# Designing a minibinder against a bacterial nuclease domain

A lysine on one of the target's loops stood out at this site: the starting binder surrounded it with nonpolar side chains, backbone hydrogen bonds and a salt bridge. The target was a Phage-Barnase-EndoU-ColicinE5/D-RelE like nuclease 3 domain-containing protein from Bacilli, or possibly one domain of it.

Target sequence: MKDVEKSTKKASGADKLLKPDLLDELSKSGAKYNPDDVVMVTKNTEKDLLWLEYGNNKAGLNHIEVRHANDFSKRGINNIPEFIYDMLKNKPISIVESSRGLNATYLVNGKKYLIAYGKNGFIVSVYPI

Starting 73-residue binder: MKLTKEKVLEVIFAVQENAKNADDNDEDFDIFMDYMERGPVETPESRDKLLDLILEDPKLKRIAKKLYKKYLQ

The two are predicted to dock like this:
Amino acid sequence: MKDVEKSTKKASGADKLLKPDLLDELSKSGAKYNPDDVVMVTKNTEKDLLWLEYGNNKAGLNHIEVRHANDFSKRGINNIPEFIYDMLKNKPISIVESSRGLNATYLVNGKKYLIAYGKNGFIVSVYPI
Amino acid sequence: MKLTKEKVLEVIFAVQENAKNADDNDEDFDIFMDYMERGPVETPESRDKLLDLILEDPKLKRIAKKLYKKYLQ
Repeated sequence: MKDVEKSTKKASGADKLLKPDLLDELSKSGAKYNPDDVVMVTKNTEKDLLWLEYGNNKAGLNHIEVRHANDFSKRGINNIPEFIYDMLKNKPISIVESSRGLNATYLVNGKKYLIAYGKNGFIVSVYPI
Repeated sequence: MKLTKEKVLEVIFAVQENAKNADDNDEDFDIFMDYMERGPVETPESRDKLLDLILEDPKLKRIAKKLYKKYLQ
């Protein structure tokens, strides 16, 4: 018997990835998002509220996994949402901002990662560089 | 129009901004997004190199012009 594990996988570590006070803050932020699809919400060191949705093949966790899971796995990373949560607790080494969004680079254990996110906090993509 | 490095950088951010709501069938969007996620853009040098590669490739340049018109005009 096989269960579809997509939704149950997200329950692991849920206390820190889905803190109720941050979910409430997101719901009041005016952002348009799919509440049932949120897999992680947190604040970065700049106190921006960022969230990761499951998304689709172009944005969010699904995009990250389809395009980059092998790249993460080569670096020993198999729980991408937890990694992104942990990464965001570090100060970024660079930020490139535009009117349309931000690209920030992080150094974690000597390796670089880029995150692209919207001005509203929507995480578009994260990948090793 | 003439596609400059500055306009290609605008396309990169516009693709990121529109990714959540982009048409599932937009293959040109996917090609461009896949290419722009191939390397770092954290330094002026690496960003400049990526922009040059896009402008040197006739297919990526055509796609960048199309996406510019779609999202930025």

All structures and binding outcomes here were computer predictions, and none was measured. Each step altered the parent sequence, meaning the best design so far, and its replacements were carried forward only if the prediction improved.

## Step 1: D24A and E37D

D24's backbone hydrogen-bonded to that lysine, target K58, while E37 in helix 2 bonded to target H63, H68 and S125. With D24A and E37D, predicted affinity fell sharply. D37 kept the H63 bond and paired with target R67, but its shorter side chain probably could not span the original partners. A24 only grazed K58.

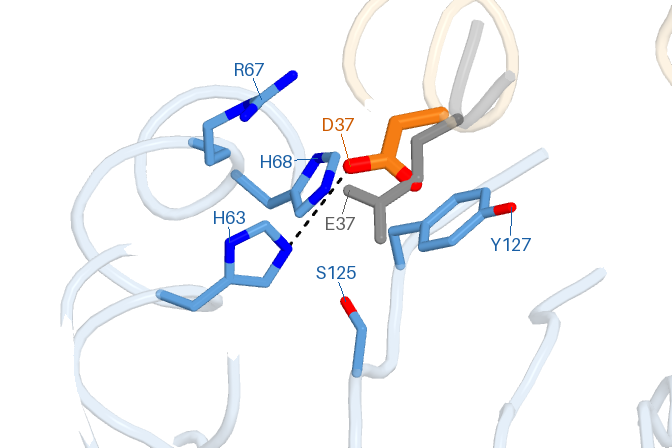
E37D, with the old side chain gray, the new one orange, and target H63, R67, H68, S125 and Y127 blue. The close-ups each come from a single predicted structure, whose polar contacts are dashed; the text follows the consensus of the predictions, so the two can differ.

## Step 2: F13N, D34T and E37Y

F13 in helix 1 lay against the target hairpin running from V96 to N103, D34 paired with target R67, and E37 engaged the target histidines. The variant was expected to bind far more weakly. No reliable pose emerged, though losing an aromatic anchor and both acids was plausibly costly.

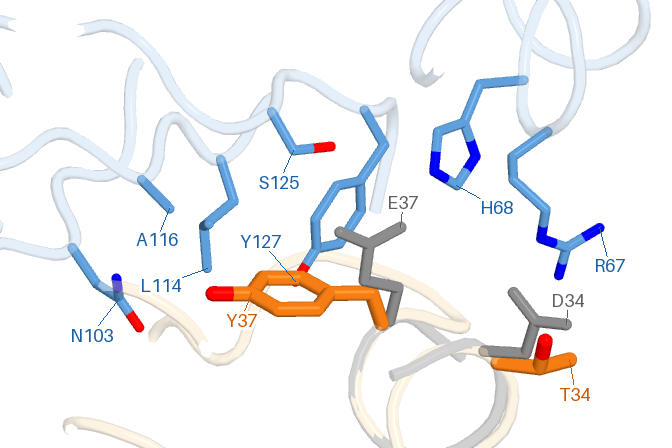
E37Y and D34T, overlaid on the parent pose, near target R67, H68 and Y127.

## Step 3: E17Y, M36L and V41Q

E17 in helix 1 formed a salt bridge with target R100; M36 brushed target Y127, and V41 target V96, N103 and L114. With these replacements, the modelled hold weakened greatly. L36's backbone bonded to Y127 and Q41 met target I129, but Y17 lay against R100 without balancing its charge, a possible cause.

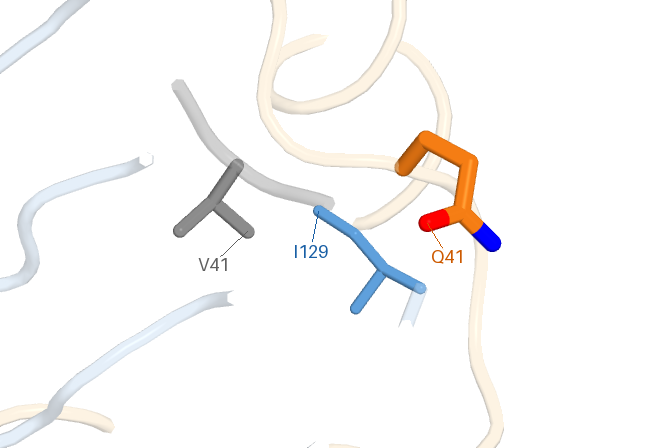
V41Q beside target I129, with the old binder overlaid on the new pose.

## Step 4: K20L, D23W and E42Y

In the binder's loops, K20 paired with target E53 and bonded to target K32's backbone, D23's backbone bonded to target K58, and E42 touched target T105. The replacements made a much looser predicted binder. L20 packed against target A59 and F122, and Y42 against target L114 and Y127, while W23 had no lasting partner. Nonpolar contact apparently could not repay the lost polar bonds.

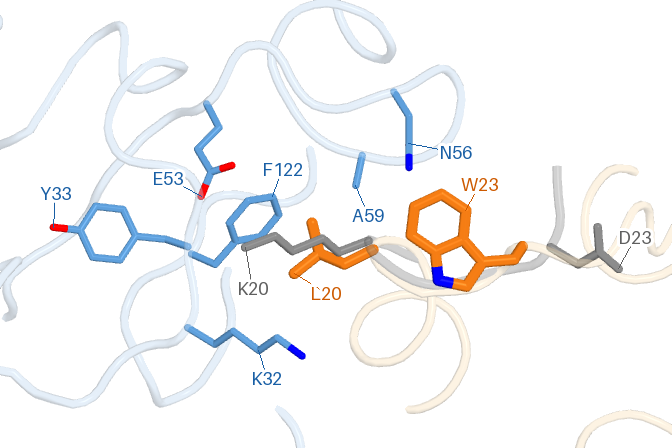
K20L and D23W with target K32, E53, A59 and F122.

## Step 5: M33W and E37N

M33 in helix 2 rested on target K58 and H63, a turn from E37's hydrogen bonds. With both replacements, computed affinity dropped steeply. The binder could not be placed reliably, so crowding by tryptophan and loss of the acid remained conjectures.

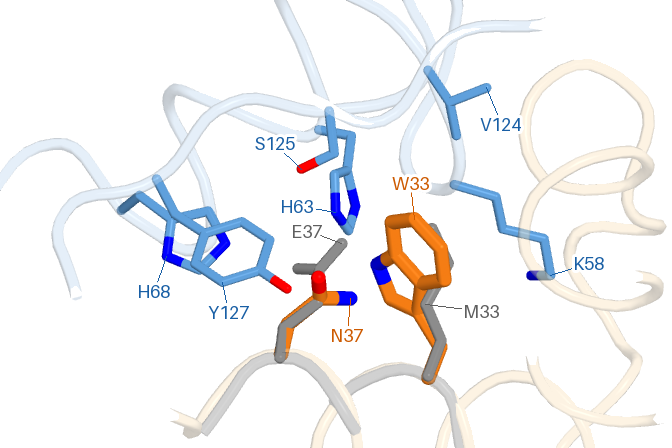
M33W and E37N, overlaid on the parent pose, near target K58, H63 and H68.

## Step 6: E17R and L72A

E17 and L72, the latter in helix 4, both contacted target R100. This variant was expected to bind much more weakly. R17 set a positive charge beside R100, and repulsion may have outweighed that arginine's new bonds to binder E10 and A72's backbone.

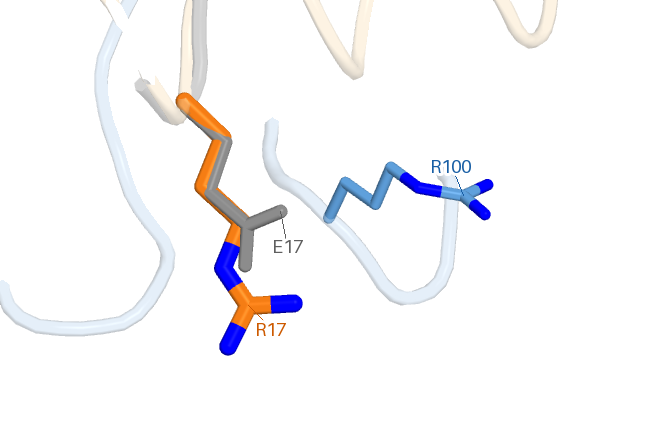
E17R beside target R100.

## Step 7: I12Y, N21E and M33L

I12 in helix 1 and loop residue N21 lacked steady target contacts; M33 touched target K58 and H63. With these replacements, the target was predicted to be held about equally tightly, and the parent sequence stayed. Y12 bonded to target N103 and Y127, E21 grazed target K32, and L33 kept only H63. Gains and losses may have cancelled.

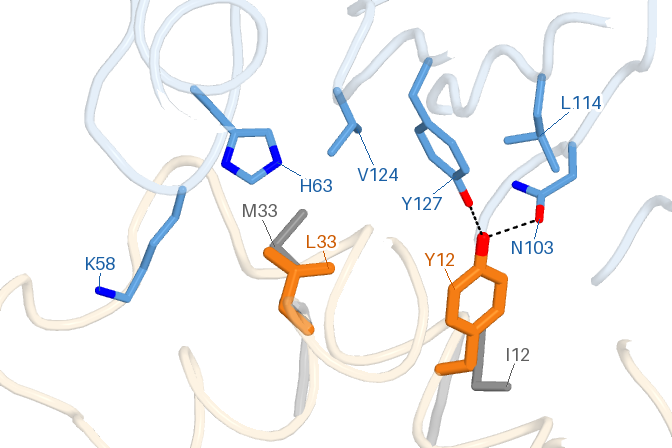
M33L and I12Y with target K58, H63, N103 and Y127.

## Step 8: E17P, F29Q and G39Q

E17 paired with target R100, F29 in helix 2 lay against target K58, and G39 skimmed target Y127. The replacements made a far looser binder in the model. No dependable pose resulted; proline may have disturbed helix 1 besides removing the acid.

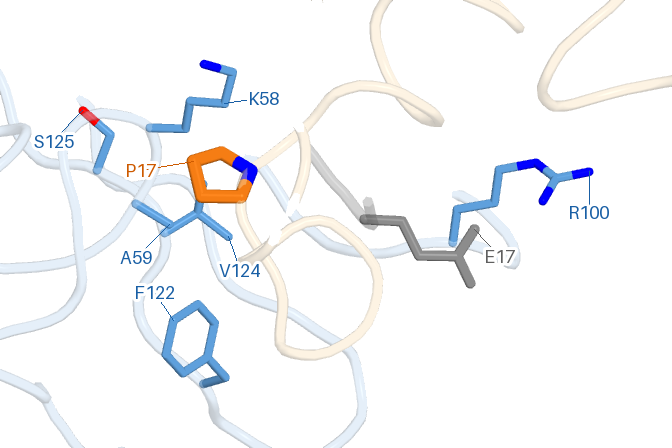
E17P, overlaid on the parent pose, with target K58, R100 and F122.

## Step 9: K20M and F29R

K20 paired with target E53, and F29 flanked target K58. With K20M and F29R, predicted affinity fell. M20 packed against target G118, F122 and V124 without the salt bridge, while R29 brought like charge to K58, which lost its pairing with binder D30. Either electrostatic change could have contributed.

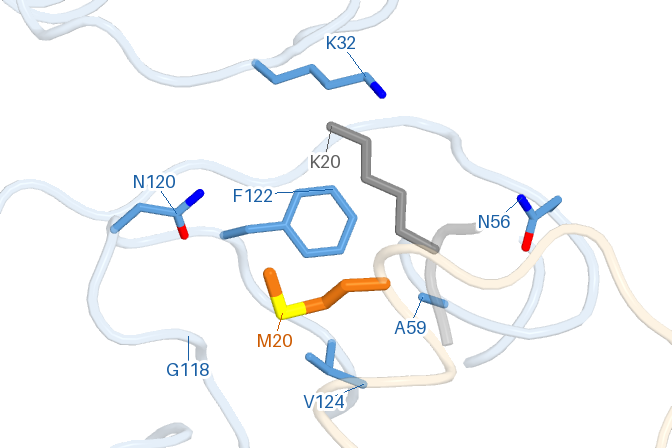
K20M with target K32, G118, F122 and V124.

## Step 10: F13W and L51I

F13 covered target V96, S98 and R100 through N103, whereas L51 in helix 3 had no steady target contact. The variant was expected to bind far more tightly, and it became the parent sequence. W13 covered the same residues, I51 stayed off the interface, and binder Q16 gained bonds to the backbones of target L102 and Y117. The broader indole probably fitted the hairpin better, although L51I was never tested separately.

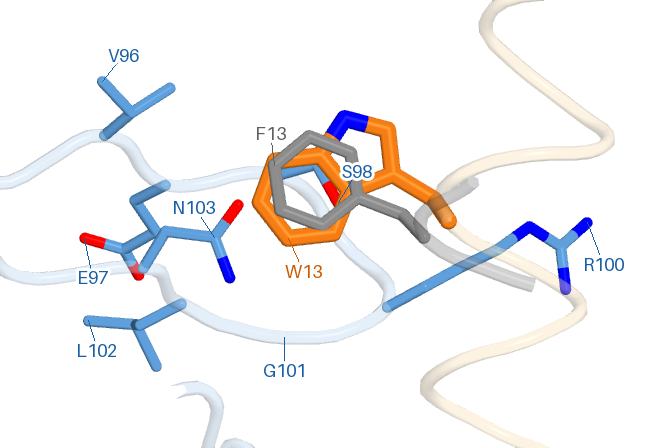
F13W against target V96, S98, R100 and N103.

## Step 11: K20R, M33Y and E42Q

K20 paired with target E53, M33 rested on target K58 and H63, and E42 now grazed target I129. With these replacements, the modelled hold tightened, and all three entered the parent sequence. R20 preserved the lysine's contacts, Q42 packed against I129, and Y33 added hydrogen bonds to H63 and K58's backbone. Tyrosine's ring and hydroxyl plausibly suited this partly polar patch, but its share of the gain was not isolated.

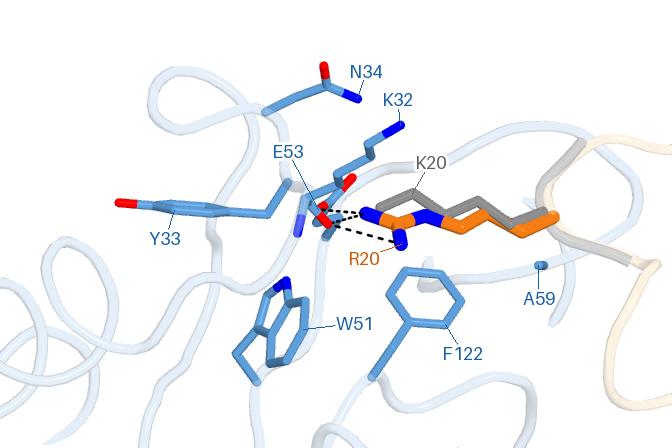
K20R with target K32, W51, E53 and F122.

## Step 12: R20Q, Q42I and L72D

R20 paired with target E53, Q42 touched target I129, and L72 brushed target R100. The replacements made a much looser predicted binder. I42 added contact with target Y127, and D72 had no steady partner. Q20 kept the hydrogen bonds but lost the salt bridge, suggesting that charge mattered here.

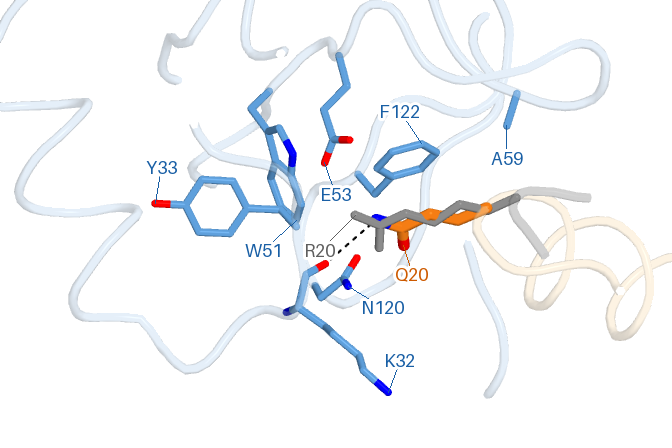
R20Q with target K32, E53 and F122.

## Step 13: W13F and Y33F

W13 covered the target hairpin, now including E97, and binder Y33 bonded to target K58 and H63. With phenylalanine at both positions, computed affinity fell sharply. F13 no longer packed against target E97 or R100, and F33 merely rested on H63. The smaller ring and the missing hydroxyl were both plausible causes.

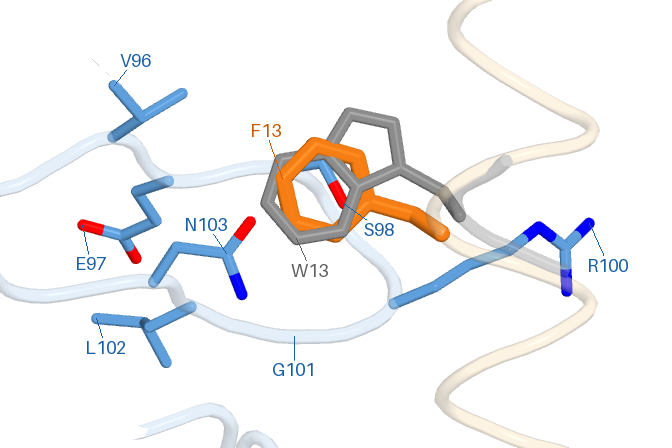
W13F against target V96, E97, R100 and N103.

## Step 14: A22Y and F29S

Loop residue A22 and helical F29 both flanked target K58. The variant was expected to bind far more weakly. Its pose was uncertain, but adding bulk at one position and removing a ring at the other may have spoiled the lysine's enclosure.

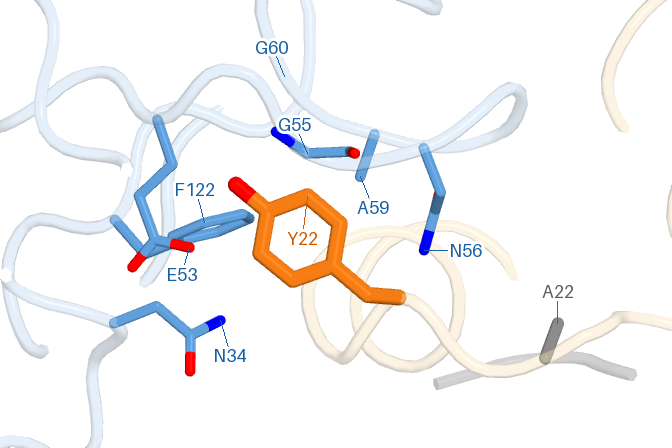
A22Y, overlaid on the parent pose, near target E53, N56 and A59.

## Step 15: W13F and M36H

W13 lay across the target hairpin, while M36 in helix 2 skimmed target Y127. With these replacements, the predicted hold weakened greatly. H36 only brushed target N103, F13 again lost E97 and R100, and binder R38 lost its bonds to target H68 and D71. This repeated pattern supported a preference for tryptophan.

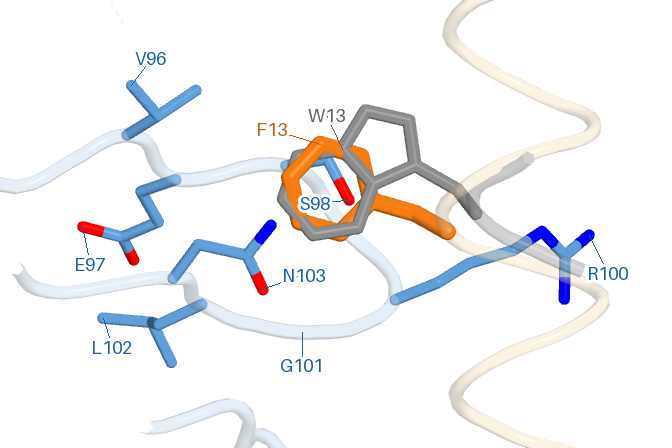
W13F with target E97, S98, R100 and L102.

## Step 16: E17L, D24P and E37G

E17 paired with target R100, D24 grazed target N57 and K58, and E37 bonded to target H63, H68 and S125. The replacements made a far looser modelled binder. No trustworthy pose explained this, though removing the acids at 17 and 37 was a reasonable suspect.

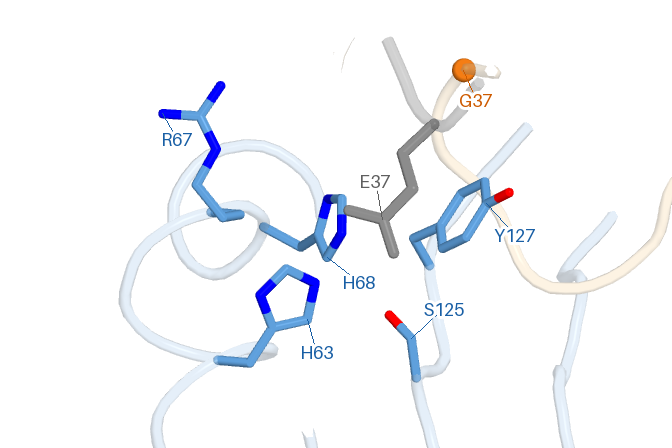
E37G, overlaid on the parent pose, near target H63, H68 and S125.

## Step 17: A19I and R47K

A19 in helix 1 sat against target K58, and R47 in helix 3 bonded to target N103. With A19I and R47K, predicted affinity dropped steeply. Without a reliable pose, crowding by isoleucine could not be distinguished from the loss of arginine's bond.

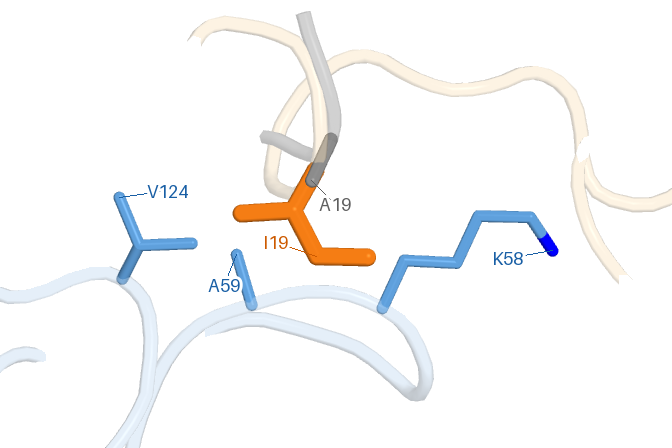
A19I, overlaid on the parent pose, near target K58, A59 and V124.

## Step 18: W13F, R20L and F29Q

W13 covered the target hairpin, R20 paired with target E53, and F29 flanked target K58. The variant was expected to bind much more weakly. F13 covered less of the hairpin, L20 touched target G55, A59 and F122 without a salt bridge, and Q29 left K58. Binder Q16 also lost its bonds to the target backbone, so the damage was probably shared.

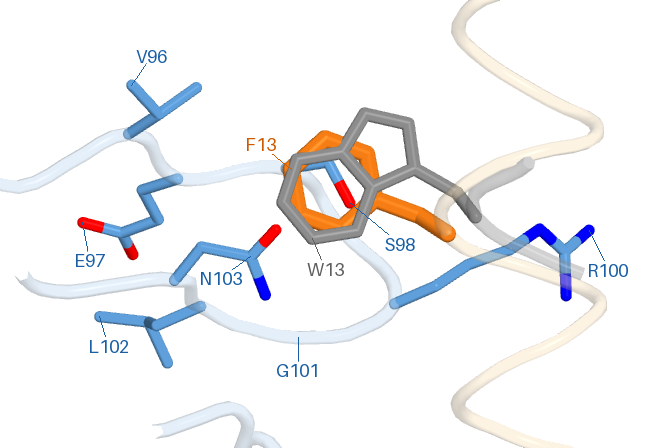
W13F beside target V96, E97, G101 and N103.

## The final design

The best design came from step 11 and carried F13W, K20R, M33Y, E42Q and L51I. It was predicted to bind far more tightly than the start, with a confidently modelled interface.

Final sequence: MKLTKEKVLEVIWAVQENARNADDNDEDFDIFYDYMERGPVQTPESRDKLIDLILEDPKLKRIAKKLYKKYLQ

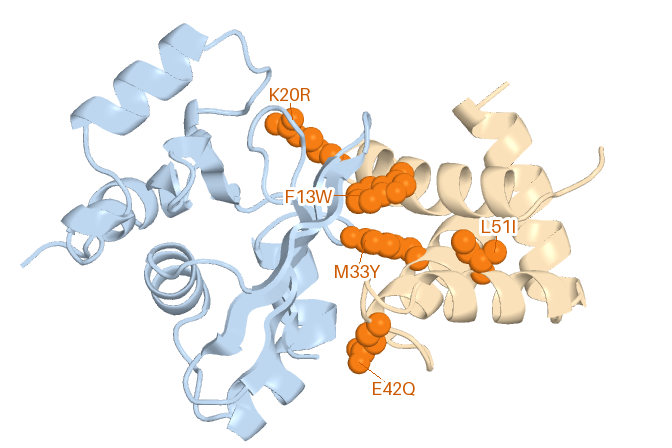
The final complex, with the target pale blue, the binder pale orange, and side chains differing from the start as orange spheres.

## What the target wanted

Because replacements always came in groups, these preferences were inferences. The predictions favored a broad aromatic, tryptophan, at binder position 13 against the target hairpin, with Q16 hydrogen-bonding nearby. They also favored complementary polar partners: glutamate at 17 for target R100, arginine or lysine at 20 for target E53, and glutamate at 37 for target H63, H68 and S125.

Around target K58, the favored binder had small residues at 19 and 22, phenylalanine at 29, aspartate at 30, and tyrosine at 33 bridging to target H63. The predictions argued against neutralizing positions 17 and 20, shortening or neutralizing E37, crowding or uncovering K58, and placing positive charge beside target K58 or R100.